# Side-chain requirements of a minibinder against a DUF3168 protein

The target was a DUF3168 domain-containing protein from Nocardiopsaceae.

Target sequence: MSSSTTPARRPVADIQTALYQRLTAPDADLGAAVYDYVPEPDDASWPYVTIGEAIETPANAHDFLGRDTTLYLNVWSRYRGFAEANAVANQLTALLDHRPAELNVGPGQYVTSVRFEFSQTLRDGEDPRIRRVAIRFRIRTAQT

Starting binder sequence: SFIDSLPFVTPEQRELLRLYWDAIVEKAARGDAASRREAREYVEAFLSLLVQFYRHYLERQRQ

Predicted complex (target, then binder):
């Protein structure tokens, strides 16, 4: 009875919320709007970051303690080159890479590792003036 | 041990710190390059937990 009504806390939603709060904090100085959904381009504030897809894996693989989440951030820019998108991407990395204690995922859960994995610069197929930098982070969490 | 004497952690938090500490010691003792890299990752995790536990303690003291 009791075991089936208390599912394990899913870290993905808490991580996405923590990222939103970190990236919108006054001291983040990101230079971009932040969305946890995909805005319509005409309604968005440019440049902007979307908090994207996440893949969660159990932490019992090998010797890792806790949970392992892979998550994408996308920088979107309409600047005539990649300079604006790259500046935002560099700030994202500076705020997040190797800074797990800066992410607050709520009581009983803790971010133990944040690692930049790769980024890729892309041009949008429908509007080639739009530049995107896709960035993948690996985020590890532990629960008490 | 110093973990046993930390004044700002709950019993559950102390147990989590000991799990990470034990992992650090085990990986460091193996000596191969991959284990040393893992040990360094566990050190970073351990330090992240300490910072977060201390910040949460301070928040509780203010409320």
């Amino acid at each position: 009875m009791s075991s089936s009504t208390t599912p394990a806390r899913r870290p993905v939603a808490d991580i996405q919320t923590a990222l939103y709060q970190r990236l919108t904090a006054p001291d983040a100085d990101l230079g971009a709007a932040v969305y946890d959904y995909v805005p319509e381009p005409d309604d968005a504030s440019w440049p902007y970051v979307t908090i994207g897809e996440a893949i969660e894996t159990p932490a019992n693989a090998h010797d890792f303690l806790g949970r392992d989440t892979t998550l994408y951030l996308n920088v979107w820019s309409r600047y005539r080159g990649f300079a604006e998108a790259n500046a935002v991407a560099n700030q994202l990395t500076a705020l997040l890479d190797h800074r797990p204690a800066e992410l607050n995922v709520g009581p009983g859960q803790y971010v133990t590792s944040v690692r930049f994995e790769f980024s890729q610069t892309l041009r949008d197929g429908e509007d080639p003036r739009i530049r995107r930098v896709a960035i993948r982070f690996r985020i590890r969490t532990a629960q008490t | 041990s110093f973990i046993d004497s930390l004044p700002f952690v709950t019993p559950e938090q102390r147990e989590l710190l000991r799990l990470y500490w034990d992992a650090i010691v085990e990986k460091a003792a193996r000596g191969d390059a991959a284990s040393r890299r893992e040990a360094r990752e566990y050190v970073e995790a351990f330090l992240s937990l300490l910072v977060q536990f201390y910040r949460h303690y301070l928040e509780r003291q203010r409320q």

All structures and binding effects were computational predictions rather than measurements.

## Helix 2 and the target's strands

Trial 1 introduced Tyr42→Glu + Gln52→Arg into the binder, and the modelled interface deteriorated sharply. Both positions lay on helix 2. Tyr42 had hydrogen-bonded to the backbone of target Asp63, while Gln52 had rested against target Ala101 and Tyr110 and bonded to the backbone of Val111. The variant could not be placed reliably, and the two effects could not be separated.

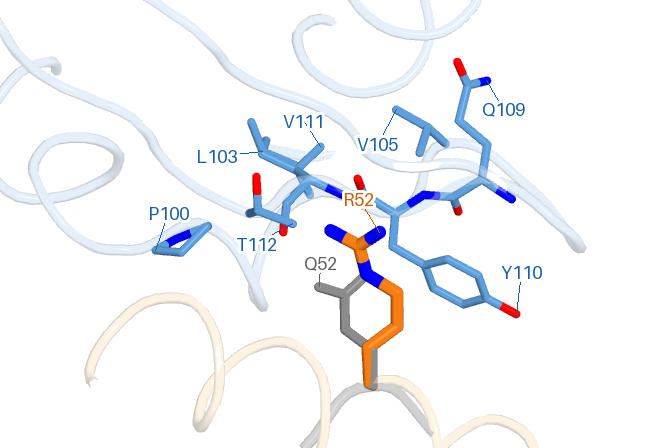
Gln52→Arg overlaid on the earlier pose near target Tyr110 and Val111, with the old side chain gray, the new one orange and target residues blue. In every panel, a dashed line is a polar contact in that particular model; some don't hold up in repeat predictions, and the text doesn't count them.

Trial 2 applied Glu15→Ala + Ala45→Glu to the starting design and was predicted to strengthen binding. Position 15, on helix 1, had no lasting target contact in either form. Ala45 had touched only target Thr112, whereas glutamate also hydrogen-bonded to it, reached Ser113 and formed a salt bridge with Arg140. The longer, acidic side chain probably suited this polar patch well enough to offset contacts lost at binder Ser48 and Val51. Both substitutions were carried forward.

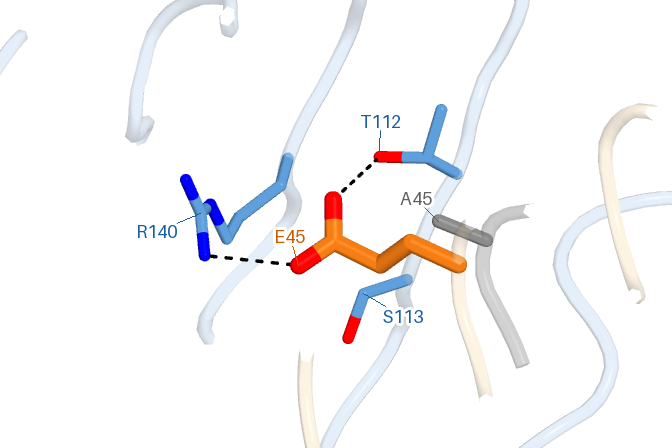
Ala45→Glu beside target Thr112, Ser113 and Arg140.

## Helix 1, the target's Phe64 loop and its C-terminus

In trial 3, Leu16→Gly + Leu19→Lys + Ala23→Leu had a strongly negative predicted effect. Leu16 had lain against target Ala142 and Thr144, packing that glycine could not supply. Position 19 exchanged target Phe64 for His62, and binder Tyr20 lost its hydrogen bond to the target backbone. New packing, including that of Leu23 on target Leu65, apparently did not compensate, and glycine may also have loosened the helix.

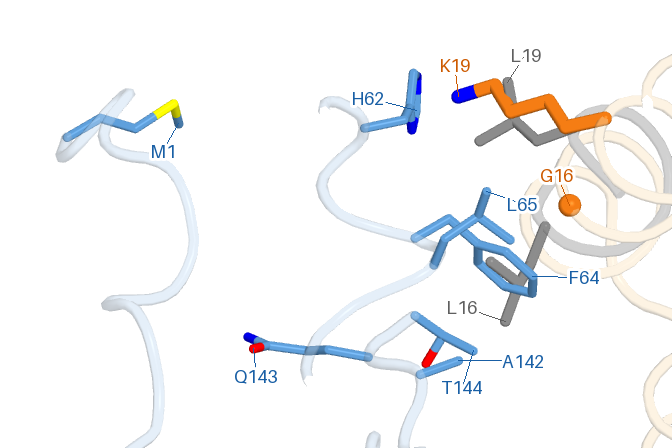
Leu16→Gly and Leu19→Lys with target His62, Phe64, Ala142 and Thr144.

Trial 4 combined Leu19→Arg + Asp22→Ser + Glu41→Asp + His56→Glu, and the modelled interface improved. Glu56 preserved histidine's packing against target Tyr110 and added a hydrogen bond to it, a plausible but unisolated source of the gain. Asp41 kept the salt bridge that Glu41 had by then formed with target Arg115. Arg19 only grazed target Phe64, where leucine had packed, and position 22 stayed out of contact. This became the best design so far.

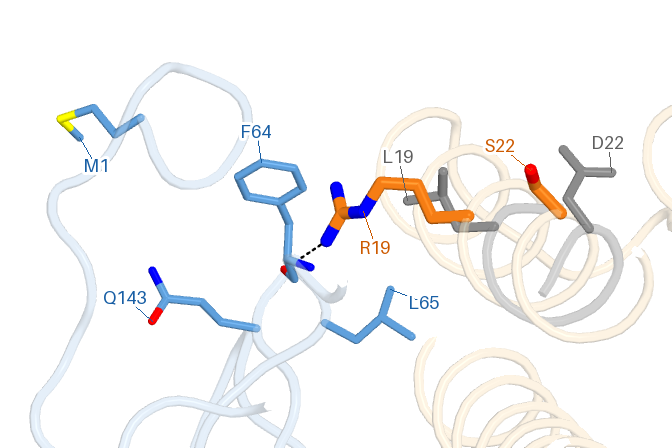
Leu19→Arg and Asp22→Ser with target Phe64, Leu65 and Gln143.

Glu12→Leu + Leu16→Ala + Glu38→Thr, in trial 5, was predicted to be highly damaging. No dependable binding pose emerged. The two glutamates had merely brushed the target, so the likeliest cause was the shortening of Leu16, which had covered target Ala142 and Thr144.

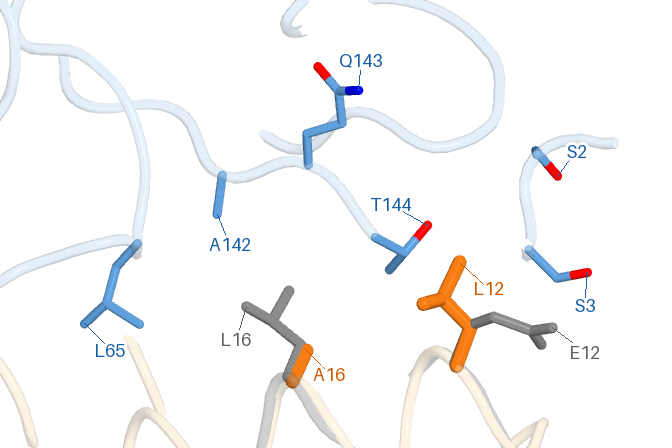
Glu12→Leu and Leu16→Ala overlaid on the earlier pose near target Ala142, Gln143 and Thr144.

## The surface around target Thr112

Trial 6 made Glu12→Pro + Glu45→Gln + Ser48→Ala + Glu56→Asp, which was expected to hurt considerably. The complex was too uncertain for new contacts to be read. Neutral glutamine could not have retained the salt bridge to target Arg140, and the shorter Asp56 might not have reached target Tyr110. Proline may also have disturbed helix 1.

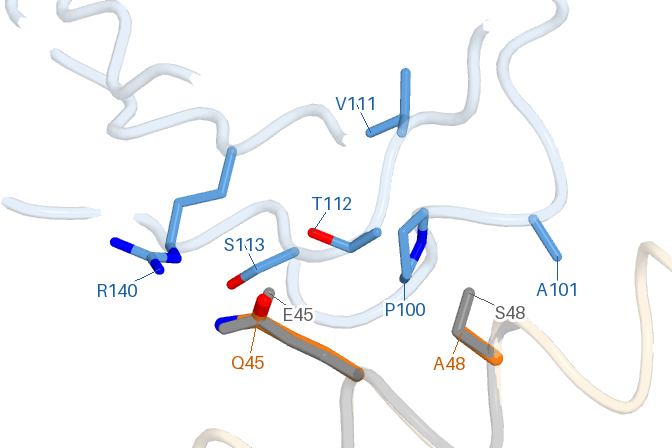
Glu45→Gln and Ser48→Ala overlaid on the earlier pose near target Pro100, Thr112 and Arg140.

With Tyr20→Trp + Glu38→Pro + Glu45→Asp + Phe53→Ile, trial 7 was predicted to weaken binding greatly. Trp20 gained packing on target Leu65 and Ala142, and Ile53 still met target Tyr110. Asp45 held the bridge to target Arg140 but lost the Thr112 hydrogen bond and the Ser113 contact. Binder Asp41 and Arg55 also lost their bonds to target Arg115 and Ala101, respectively, perhaps because proline distorted helix 2.

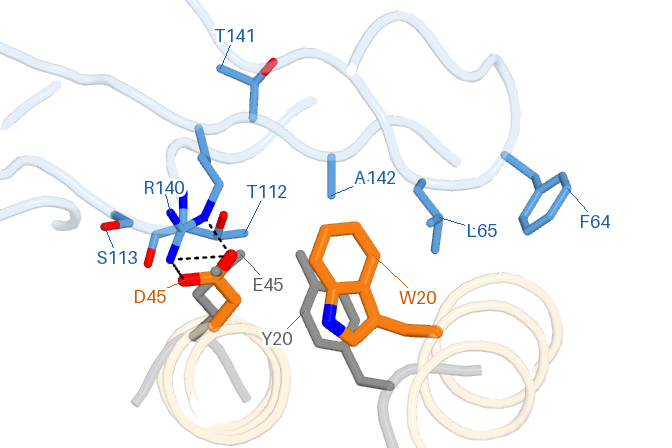
Glu45→Asp and Tyr20→Trp with target Leu65, Thr112, Arg140 and Ala142.

For trial 8, Ala28→Leu + Phe46→Val + Ser48→Ala, the predicted effect was positive. Ser48 had only skimmed the surface, whereas alanine settled against target Pro100 and Thr112. A small, nonpolar, helix-favoring residue plausibly suited this close approach, which suggested that other substitutions had driven the result of trial 6. Positions 28 and 46 made no persistent target contact before or after, but could have acted through the binder's fold. All three substitutions entered the best design so far.

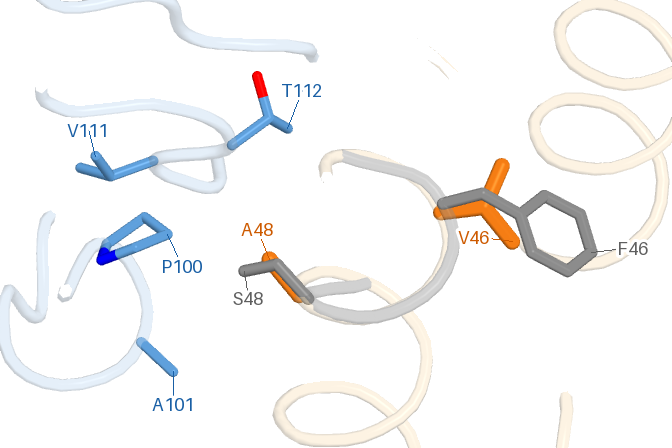
Ser48→Ala and Phe46→Val with target Pro100, Ala101, Val111 and Thr112.

## The patches at target Tyr110 and Leu65

Trial 9 tested Gln13→Ile + Leu49→His, and the modelled interface deteriorated severely. Gln13 had hydrogen-bonded to target Tyr110, and Leu49 had packed against that ring and Thr112. No reliable pose was obtained, but removing a hydrogen-bonding group and placing a polar ring at a nonpolar contact could each have contributed.

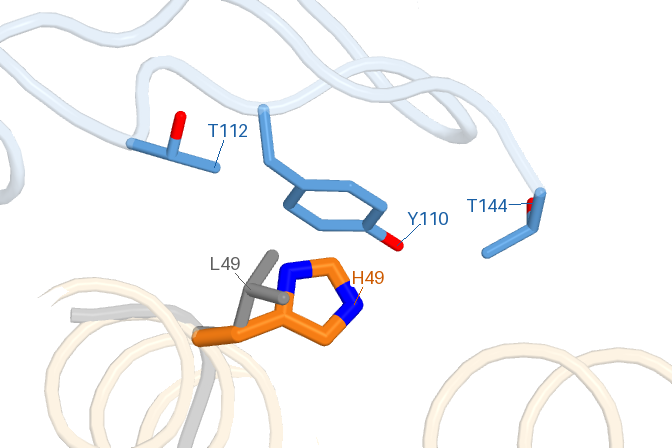
Leu49→His overlaid on the earlier pose near target Tyr110, Thr112 and Thr144.

In trial 10, Gln13→Ile + Arg19→Asn + Tyr42→Arg + Arg55→Lys was expected to hurt substantially. Ile13 gave up the hydrogen bond to target Tyr110, and Lys55 the one to the backbone of target Ala101. In the best design so far, Arg19 and Tyr42 had rested on target Phe64 and Leu65, respectively, and neither replacement did so. Arg42 instead lay near target Arg140, where the like charges probably repelled.

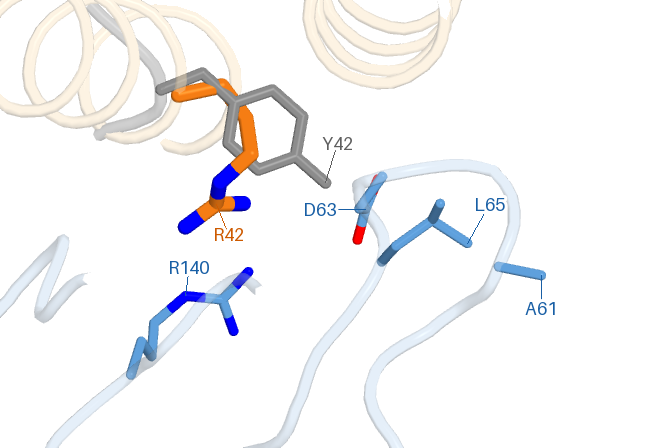
Tyr42→Arg beside target Asp63, Leu65 and Arg140.

Trial 11 brought together Leu16→Phe + Tyr20→Ile + Glu26→Asn + Leu49→Phe, with a large negative predicted effect. The binder's placement was left unresolved. Phenylalanine may have been too bulky for the sites the leucines had filled, and isoleucine may not have replaced tyrosine against target Leu65. Glu26 had made no regular contact with the target.

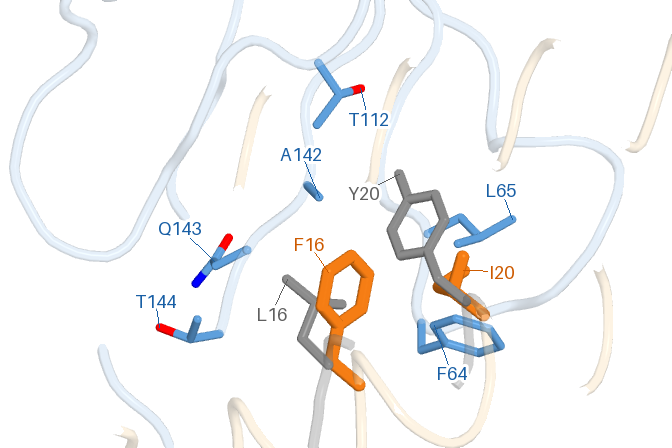
Leu16→Phe and Tyr20→Ile overlaid on the earlier pose near target Phe64, Leu65, Ala142 and Thr144.

## The target backbone at Val111

Gln13→Ser + Tyr42→Asp + Gln52→Ile, in trial 12, was predicted to weaken binding markedly. Ile52 kept the packing against target Ala101 and Tyr110, but its hydrocarbon side chain could not bond to the Val111 backbone. Ser13 lost the hydrogen bond to target Tyr110, and Asp42 the contact with target Leu65, so the cost may have been shared.

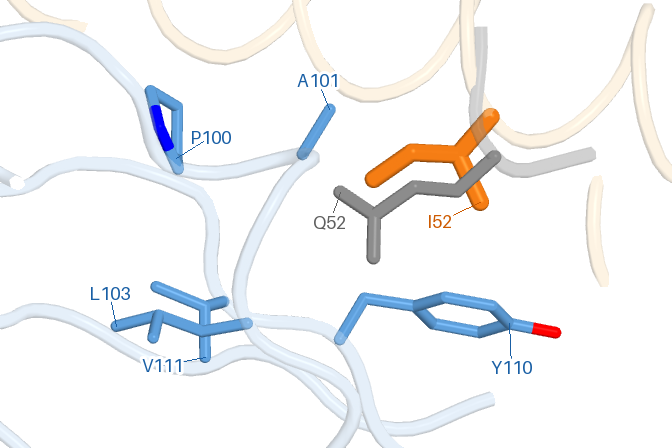
Gln52→Ile beside target Ala101, Tyr110 and Val111.

Trial 13 paired Arg19→Val + Gln52→Ile and was predicted to be very damaging. It yielded no trustworthy pose, although binder Gln13 and Tyr42 were intact. This again implicated the hydrogen bond to target Val111, though valine, short and poorly suited to helices, may also have cost the contact with target Phe64.

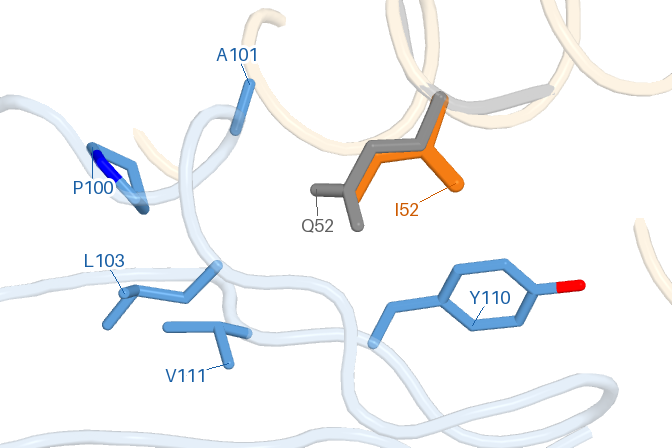
Gln52→Ile overlaid on the earlier pose near target Ala101, Tyr110 and Val111.

In trial 14, Glu26→Asp + Glu44→Gln + Glu45→Asp + Gln52→His was predicted to be tolerated, leaving the modelled interface about as good as before. His52 retained glutamine's packing and its bond to the backbone of target Val111, and added one to that of Pro100, supporting a need for hydrogen bonding here. Asp45 kept its bonds to target Thr112 and Arg140, so aspartate alone was unlikely to explain trial 7. Gln44 lost the salt bridge to target Arg115, possibly offsetting the gains, and position 26 remained off the interface. The substitutions were not retained.

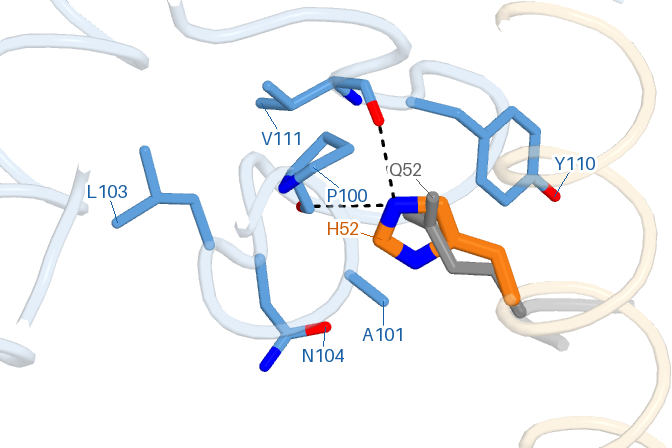
Gln52→His beside target Pro100, Ala101, Tyr110 and Val111.

## The contact face of helix 2

Trial 15 introduced Glu44→Asp + Glu45→Trp + Leu49→Ile, and the predicted effect was strongly negative. Without a credible pose, the explanation rested on the old contacts. Tryptophan removed the charge paired with target Arg140 and probably crowded Thr112 and Ser113. The subtler substitutions at 44 and 49 may have disturbed contacts with target Arg115 and Tyr110.

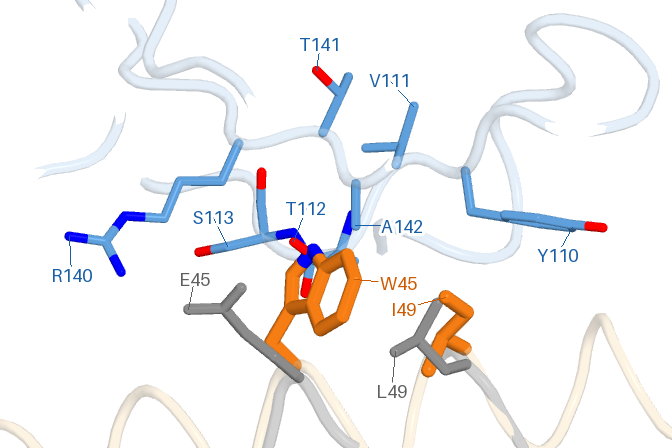
Glu45→Trp and Leu49→Ile overlaid on the earlier pose near target Tyr110, Thr112, Ser113 and Arg140.

After Tyr20→Ile + Ala48→Leu + Phe53→Ser + Arg55→Glu in trial 16, the modelled interface deteriorated greatly. No binding geometry could be assigned with confidence. Tyr20 and Phe53 had packed against target Leu65 and Tyr110, respectively, and Arg55 had donated a hydrogen bond to the backbone of target Ala101, which glutamate could not do. Leucine may also have overfilled the space beside target Pro100.

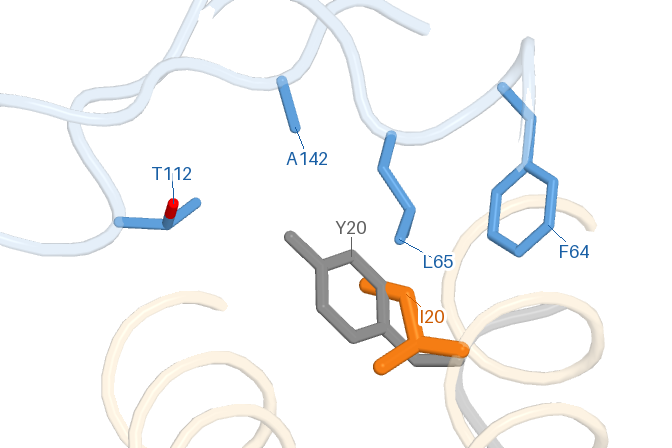
Tyr20→Ile overlaid on the earlier pose near target Phe64, Leu65, Thr112 and Ala142.

## The interface as a whole

The best design overall came from trial 8 and carried Glu15→Ala + Leu19→Arg + Asp22→Ser + Ala28→Leu + Glu41→Asp + Ala45→Glu + Phe46→Val + Ser48→Ala + His56→Glu. Its interface was modelled with confidence and was predicted to be far better than that of the starting design.

Final binder sequence: SFIDSLPFVTPEQRALLRRYWSAIVEKLARGDAASRREARDYVEEVLALLVQFYREYLERQRQ

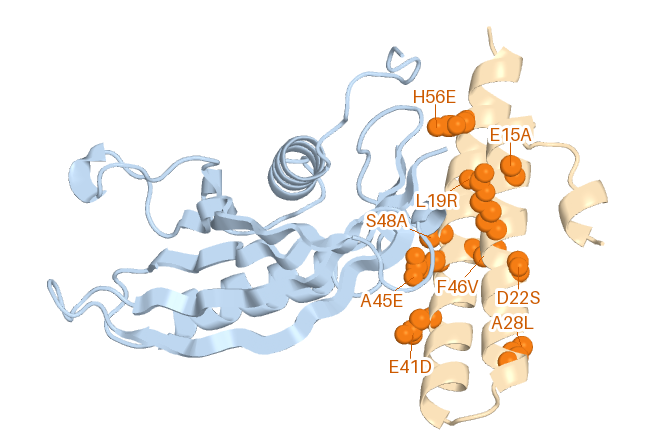
The final complex, with the target pale blue, the binder pale orange and side chains that differ from the start as orange spheres.

Because substitutions always came in groups, the preferences of individual positions remained inferences. On binder helix 2, the predictions favored an acidic residue at 45, facing target Thr112 and Arg140, with further acids at 41 and 44 facing target Arg115. They also favored a small alanine at 48, leucine at 49, and a hydrogen-bonding glutamine or histidine at 52 for the backbone of target Val111. Binder Gln13, Phe53 and Glu56 completed the contacts around target Tyr110, and binder Arg55 bonded to the backbone of target Ala101.

Elsewhere, the predictions favored binder Leu16 against target Ala142 and Thr144, and tyrosines at binder positions 20 and 42 against target Leu65. They disfavored combinations that shrank or enlarged Leu16, replaced Gln13 or Leu49, put a charge at 42, removed the acid at 45, placed isoleucine or arginine at 52, or introduced proline or glycine into the helices.